How does a binder grip a surface where oily side chains, acidic groups and exposed backbone lie side by side? That is the problem posed by this site on a bacterial GNAT family acetyltransferase, and the binder facing it is a nanobody.

Target: MLTRADFLSLNFVAKEDFTGSYKGMRFMLHKEVAEEEKKLKVYVWGEPFCFDATPDDQKLSELFAFSEEGLAQAIDWMNERYVLVHSREESTRD

Starting nanobody: QVQLQESGGGLVQAGGSLRLSCAASGHTSSIHIMGWFRQAPGKEREFVGAINLRRGVTSYADSVKDRFTISRDNAKNTVYLEMNNLKPEDTAVYYCAADKSSIMSDFTPENIDYWGQGTQVTVSS

Computed backbone of the complex, before any changes:
């Protein structure tokens, strides 16, 4: 399961998006600014395709506070959604 | 001590592909994160992407997402950067980096333990 140590800093996300992967799940962290408020938008989806090539209805997303507490909640949310989105090849035992 | 050796750089036309390799030797069991930075003339060294060698978690900068892929071959202590759909703005010296810390947010030029010598990638239009 993902932990805080697996992620780049919020200072990085404040400047640009970052994407990554974990065991058949891909993710993207994005700073969303609406009406003067910074939010952390997090997307998860399954391999093998990149964000732009994956249809929107195959991606899950959620908003969190742009803070270390919000990121911690986002990581918990990503781990809860992992079973819904990850590639089946990565989940195969043997 | 750990030594890093990059290979695979060169000249390529825009839209083309290259694969960089970084082979680690020495006390490689102490390394948890490997990745790539790049530096264009007159610019600061910038993060490209990284992989946690044990956990397999990858991270990429926005400028290279969807075009670059990092993979590993732990049996060879080697990390790869597959670069597709190359653009002139990807022209830079690419540096392999390795760190003893397993904390991805510490994977910064100030904290990185080991650097390769760099390999030139030139993308012509």
């Amino acid at each position: 399961m993902l932990t805080r140590a697996d992620f780049l800093s919020l200072n990085f996300v404040a400047k640009e998006d970052f994407t990554g992967s974990y065991k058949g799940m891909r993710f993207m962290l994005h700073k969303e600014v609406a009406e003067e408020e910074k939010k952390l938008k997090v997307y998860v989806w399954g391999e093998p395709f990149c964000f732009d090539a994956t249809p929107d209805d195959q991606k899950l997303s959620e908003l969190f506070a742009f803070s270390e507490e919000g990121l911690a909640q986002a990581i918990d949310w990503m781990n809860e959604r992992y079973v819904l989105v990850h590639s089946r090849e990565e989940s195969t035992r043997d | 001590q750990v030594q890093l050796q990059e290979s695979g750089g060169g000249l390529v036309q825009a839209g083309g592909s290259l694969r960089l390799s970084c082979a680690a030797s020495g006390h490689t069991s102490s390394i948890h994160i490997m990745g790539w930075f790049r530096q264009a003339p007159g610019k600061e060294r910038e993060f490209v992407g990284a992989i946690n060698l044990r956990r397999g978690v990858t991270s990429y900068a926005d400028s290279v997402k969807d075009r670059f892929t990092i993979s590993r071959d732990n049996a060879k202590n080697t990390v790869y950067l597959e670069m597709n759909n190359l653009k002139p703005e990807d022209t830079a010296v690419y540096y392999c980096a390795a760190d003893k810390s397993s904390i991805m947010s510490d994977f910064t030029p100030e904290n990185i333990d080991y650097w390769g010598q760099g390999t030139q990638v030139t993308v012509s239009s």

All structures and binding effects here are computed, not measured, and may be mistaken. Numbering is sequential along each chain and follows no antibody scheme.

Initially, nanobody Thr58 and Tyr60 pair backbone to backbone with target Ser21 and Thr19, while Met104 and Ser105 in the CDR3 loop do likewise with target Ala5 and Phe7. Each step makes one or more swaps in the incumbent, the best nanobody so far.

## Step 1: Ser105→Asp

Versus the incumbent, Ser105→Asp is predicted to bind far worse. Aspartate gains a hydrogen bond to the backbone of target Ser9, but loses serine's backbone bond to target Phe7 and its contact with Leu8. A charge probably sits poorly beside these hydrophobic residues.

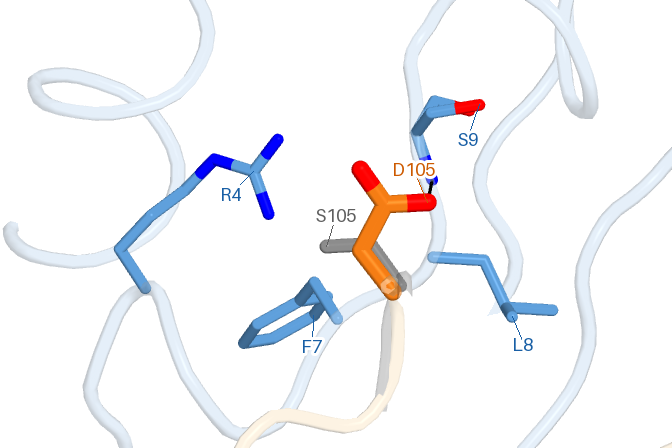
Ser105→Asp near target Phe7, Leu8 and Ser9, with the old side chain gray, the new one orange and target residues blue. These views use one predicted model apiece and draw its polar contacts as dashes; the discussion ignores those that don't recur across predictions.

## Step 2: Val57→Tyr

With Val57→Tyr in CDR2, predicted binding suffers badly. Valine rests against target Leu2, Asp6 and Tyr22, whereas the variant cannot be placed reliably. The ring may be too large for that space.

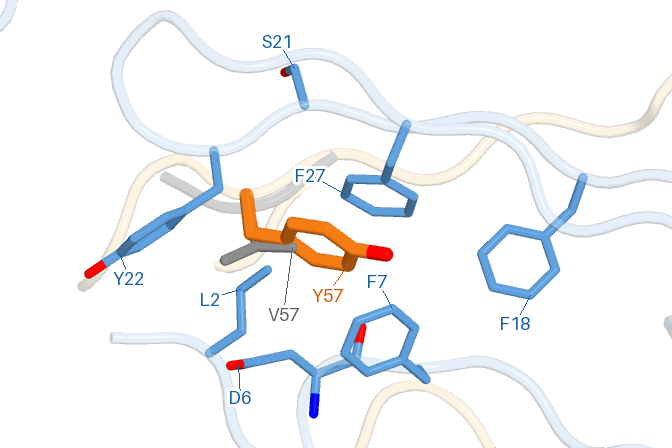
Val57→Tyr, overlaid on the earlier pose, near target Leu2, Asp6 and Tyr22.

## Step 3: Thr58→Ile, Asp99→Ala, Ser105→Ala

The variant combining Thr58→Ile, Asp99→Ala and Ser105→Ala is expected to bind less strongly than the incumbent. In CDR2, Ile58 keeps the backbone pairing with target Ser21 but loses threonine's other hydrogen bonds there. In CDR3, Ala105 lacks the bond to target Phe7, and position 99 makes no lasting contact either way. No single swap can be blamed.

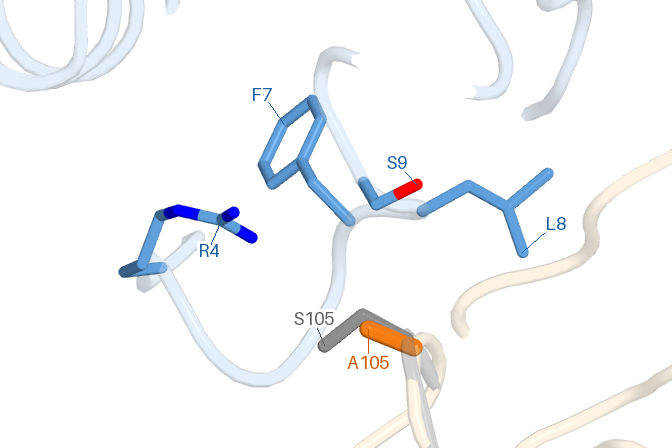
Ser105→Ala near target Phe7, Leu8 and Ser9.

## Step 4: Ile103→Met

With Ile103→Met in CDR3, modelled engagement fades sharply. Isoleucine only grazes target Ala5, while methionine settles against it, and nanobody Ser59 loses contact with target Leu8. These small changes do not explain so large a drop.

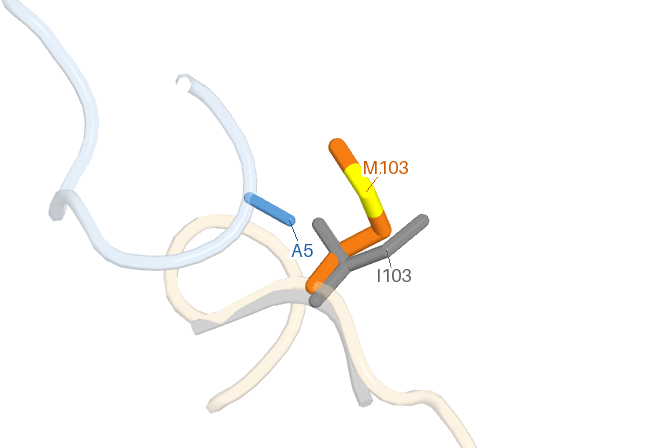
Ile103→Met beside target Ala5.

## Step 5: Ser102→Gly

Ser102→Gly, set against the incumbent, comes out worse in prediction. Either residue at this CDR3 position merely brushes target Ala5. Glycine may loosen the loop, though the direct contacts offer no explanation.

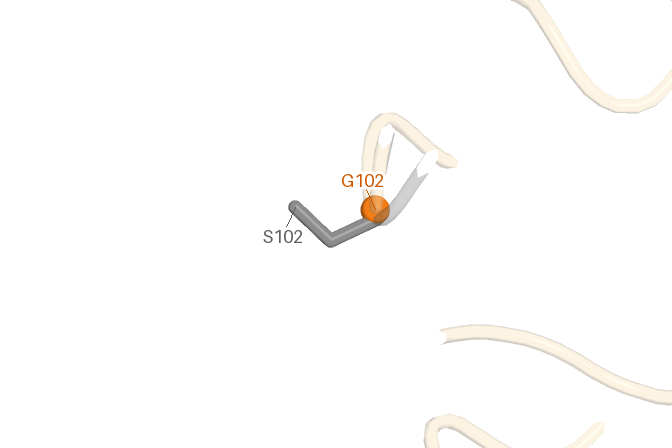
Ser102→Gly, with no target residue close enough to draw.

## Step 6: Ser102→Tyr

For this nanobody, Ser102→Tyr greatly hinders predicted binding. Serine's glancing contact with target Ala5 gives way to a complex with no dependable arrangement. Since glycine also fares poorly, serine may help shape the loop. The starting design remains the incumbent.

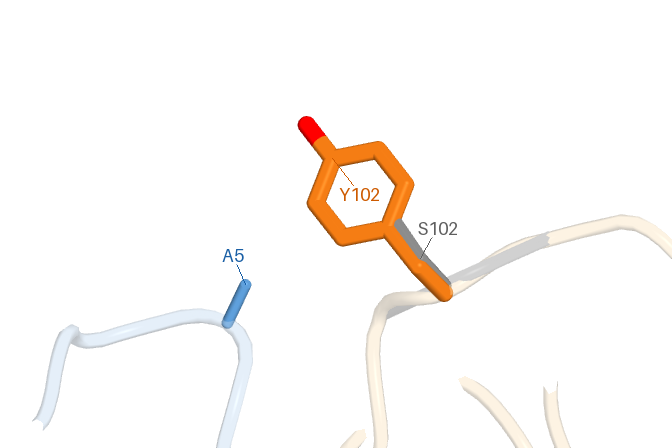
Ser102→Tyr, overlaid on the earlier pose, near target Ala5.

## Step 7: Ser59→Leu

Versus the incumbent, Ser59→Leu in CDR2 is predicted to bind better. Serine touches only target Leu8, while leucine reaches target Phe7, Leu8, Phe18 and Phe27. Shielding this oily cluster from water plausibly outweighs a hydrogen bond lost between nanobody Thr58 and target Ser21. Leu59 is carried forward.

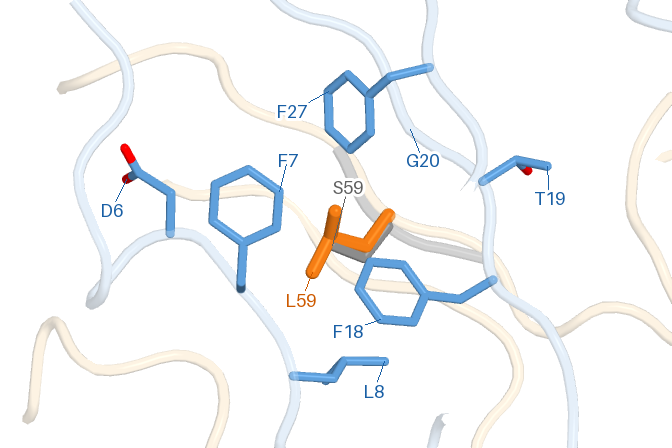
Ser59→Leu among target Phe7, Leu8, Phe18 and Phe27.

## Step 8: Ser105→Ala

With Ser105→Ala alone, computed binding improves. Alanine preserves the backbone bond to target Phe7 and the contacts with Leu8 and Ser9, so the gain may come from shedding a hydroxyl that is costly to bury. Ala105 is kept. It also appears in step 3, a reminder that a losing combination does not condemn each member.

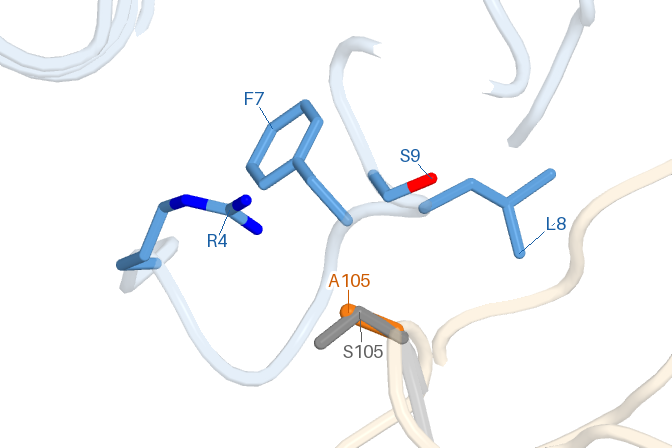
Ser105→Ala beside target Arg4, Phe7, Leu8 and Ser9.

## Step 9: Arg55→Tyr

The Arg55→Tyr variant is expected to bind far less strongly than the incumbent. This CDR2 arginine forms a salt bridge with target Asp6 and a hydrogen bond to the backbone of target Met1. Tyrosine yields no trustworthy pose, perhaps because a rigid ring cannot reach both polar partners.

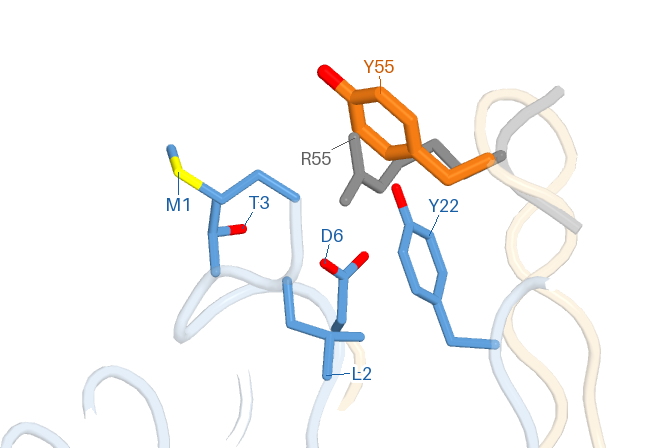
Arg55→Tyr, overlaid on the earlier pose, near target Met1 and Asp6.

## Step 10: Met104→Trp

With Met104→Trp, modelled engagement falls steeply. Methionine lies along target Asp6 and Phe7 while its backbone bonds to target Ala5. The variant's placement is uncertain, suggesting that a bulky indole cannot fit where the flexible chain does.

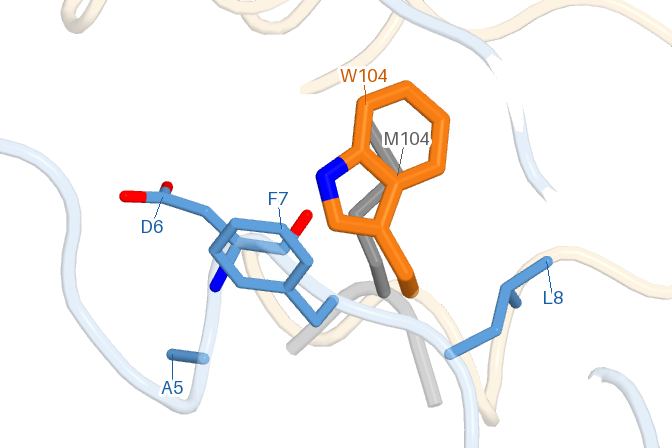
Met104→Trp, overlaid on the earlier pose, near target Ala5, Asp6 and Phe7.

## Step 11: Leu59→Ser, Asp99→Ala, Ala105→Ser

Leu59→Ser, Asp99→Ala and Ala105→Ser together come out far worse than the incumbent in prediction. Ser59 gives up target Phe7 and Phe27, position 105 keeps its contacts, and position 99 still has no steady partner. Undoing both earlier gains probably matters, though Ala99 may contribute.

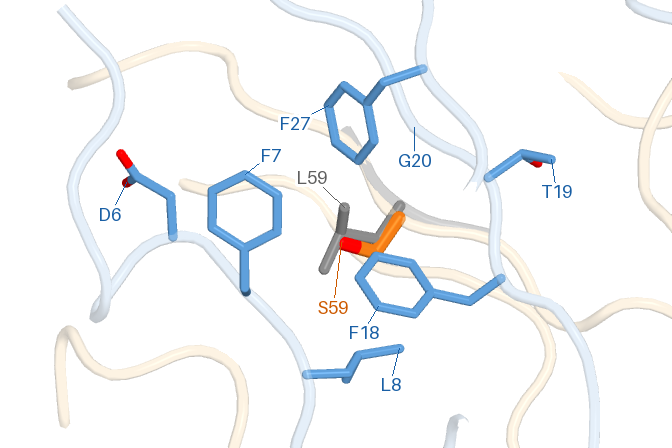
Leu59→Ser among target Phe7, Leu8, Phe18 and Phe27.

## Step 12: Val57→Leu

For this nanobody, Val57→Leu hinders predicted binding. Both residues contact target Asp6 and Tyr22, but nanobody Leu59 now loses target Phe7, and nanobody Ala105 loses target Leu8. The longer side chain may nudge the rest of the interface out of place.

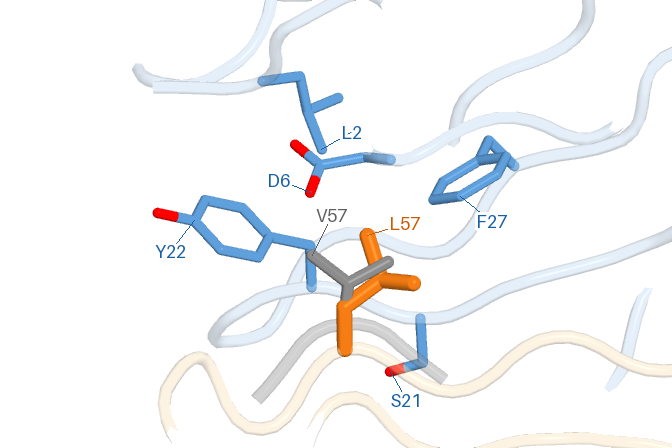
Val57→Leu beside target Asp6 and Tyr22.

## Step 13: Thr58→Ser

Versus the incumbent, Thr58→Ser is predicted to bind about equally well. Both residues pair with target Ser21 through the backbone, so threonine's methyl group appears dispensable. The incumbent is retained.

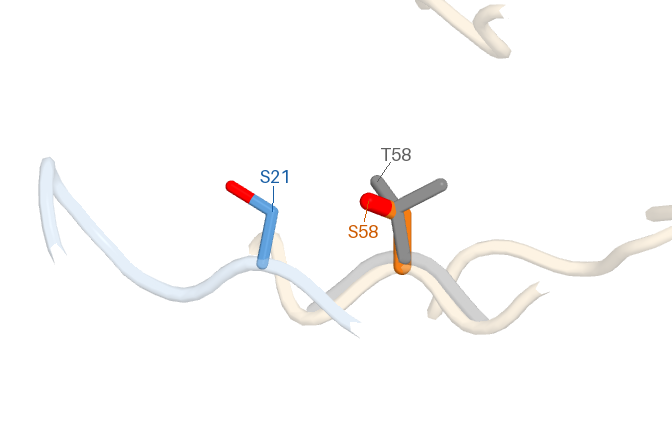
Thr58→Ser beside target Ser21.

## Step 14: Arg55→Gln, Thr58→Phe, Leu59→Ile

With Arg55→Gln, Thr58→Phe and Leu59→Ile, computed binding improves. Gln55 keeps the bond to target Met1, replaces the salt bridge to target Asp6 with a hydrogen bond, and lies against target Asp6 and Tyr22. Phe58 maintains the backbone pairing. Ile59 loses target Phe7 but still covers Leu8, Phe18 and Phe27. All three swaps are carried forward, and their contributions cannot be separated.

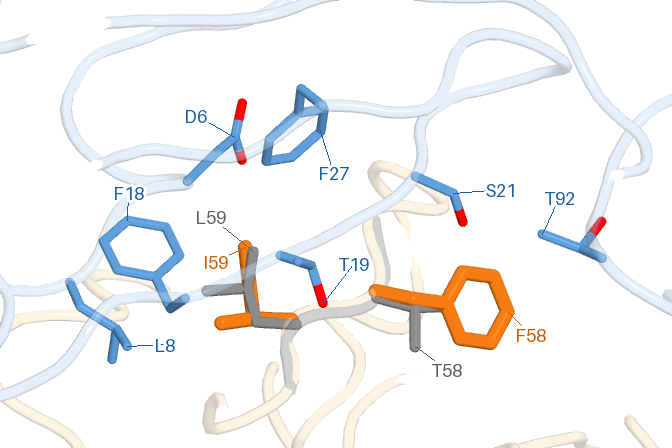
Leu59→Ile and Thr58→Phe near target Leu8, Phe18, Ser21 and Phe27.

## Step 15: Asn52→Trp, Phe58→Val, Ala105→Tyr

The variant carrying Asn52→Trp, Phe58→Val and Ala105→Tyr is expected to bind far less strongly than the incumbent. Beforehand, Asn52 in CDR2 skims target Asp6, Phe58 pairs with target Ser21, and Ala105 nestles against target Leu8 and Ser9. Afterward, no reliable complex emerges. Crowding by either new ring is plausible but unproven.

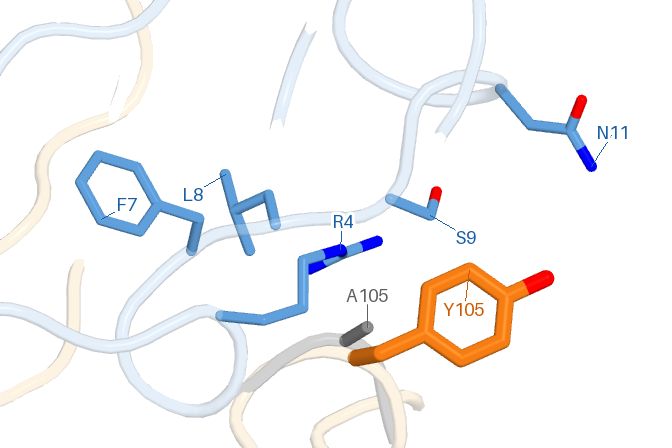
Ala105→Tyr, overlaid on the earlier pose, near target Phe7, Leu8 and Ser9.

## Step 16: Val57→Thr, Phe58→Tyr, Ala105→Val

With Val57→Thr, Phe58→Tyr and Ala105→Val, modelled engagement weakens greatly. Thr57 gains a hydrogen bond to target Asp6 but loses target Tyr22, Tyr58 keeps the backbone pairing, and Val105 loses the bond to target Phe7. Polarity at 57 or branching at 105 could be responsible.

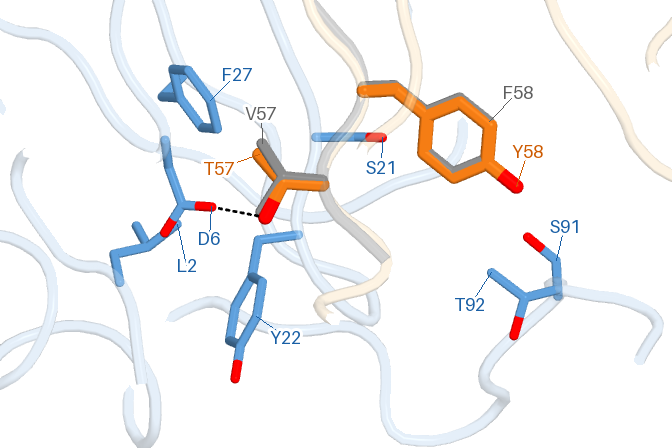
Val57→Thr and Phe58→Tyr near target Asp6, Ser21 and Tyr22.

## Step 17: Asn52→Tyr, Gln55→Tyr, Ser102→Leu

Asn52→Tyr, Gln55→Tyr and Ser102→Leu, set against the incumbent, give a far worse prediction. Asn52 and Ser102 hardly meet the target, whereas Gln55 bonds to target Met1 and Asp6. The variant cannot be positioned with confidence. This echoes the bulky swaps at 55 and 102 tried earlier, without isolating a cause.

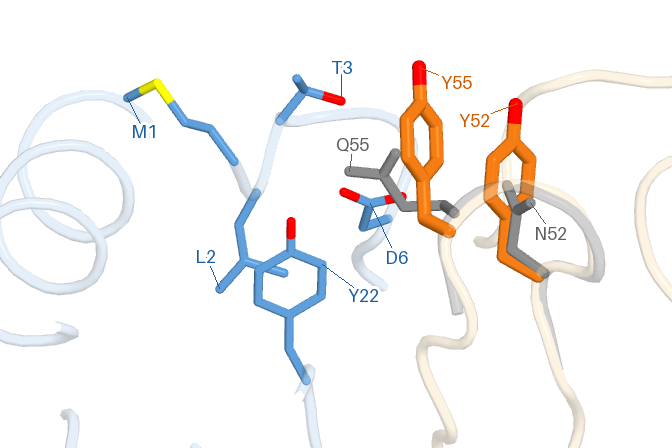
Gln55→Tyr and Asn52→Tyr, overlaid on the earlier pose, near target Met1, Asp6 and Tyr22.

## Step 18: Ile59→Asp

For this nanobody, Ile59→Asp severely hinders predicted binding. Isoleucine covers target Leu8, Phe18 and Phe27, and with aspartate no convincing pose remains. A carboxylate there would presumably surrender its water and get little in return.

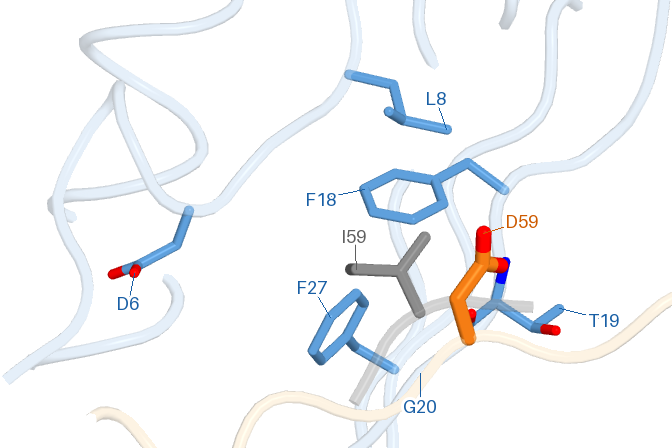
Ile59→Asp near target Leu8, Phe18 and Phe27.

## Step 19: Gly56→Asn

Versus the incumbent, Gly56→Asn in CDR2 is predicted to bind about equally well. Both residues only graze target Ser21, Tyr22 and Lys23. Nanobody Gln55 loses its packing against target Asp6 and Tyr22 at no evident cost. Gly56 stays.

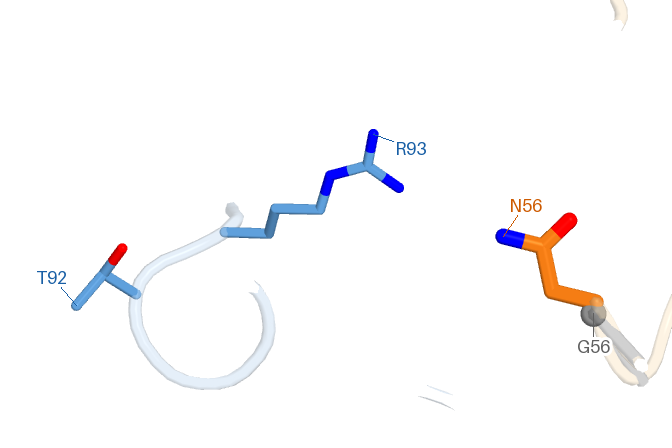
Gly56→Asn near target Thr92 and Arg93.

## What this target wants

The best design is the one from step 14, predicted to bind far better than the start and modelled with a confident interface. It carries Arg55→Gln, Thr58→Phe, Ser59→Ile and Ser105→Ala.

Final nanobody: QVQLQESGGGLVQAGGSLRLSCAASGHTSSIHIMGWFRQAPGKEREFVGAINLRQGVFIYADSVKDRFTISRDNAKNTVYLEMNNLKPEDTAVYYCAADKSSIMADFTPENIDYWGQGTQVTVSS

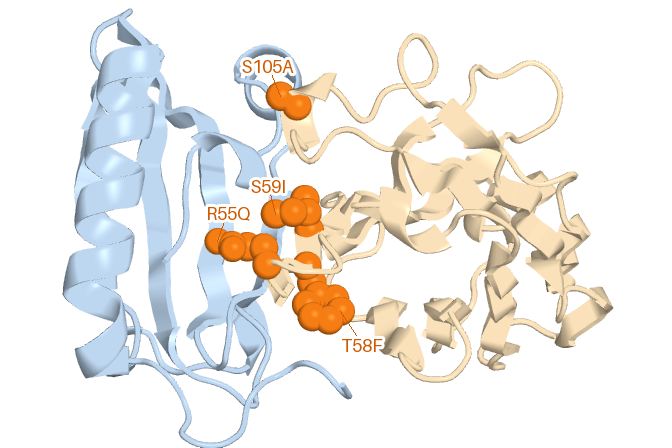
The final complex, with the target pale blue, the nanobody pale orange and side chains that differ from the start as orange spheres.

The predictions favor backbone pairing supported by closely fitted hydrophobic side chains. Nanobody positions 58 and 60 pair with target Ser21 and Thr19, and positions 104 and 105 with target Ala5 and Phe7. Position 58 appears to tolerate varied side chains. Framework contacts, including nanobody Phe47 on target Leu8 and Phe12, persist but are untested.

The preferred residue at 59 is leucine or isoleucine, covering target Leu8, Phe18 and Phe27. The predictions also favor compact valine at 57, flexible methionine at 104 and small alanine at 105. At 55 they favor a flexible hydrogen-bond donor that reaches target Met1 and Asp6, and it need not be charged.

They disfavor aspartate at 59 or 105 and aromatic rings at 55, 57, 102 or 104. They also favor leaving nanobody Ser102 and Ile103 alone, since even residues that scarcely touch the target can be costly to change.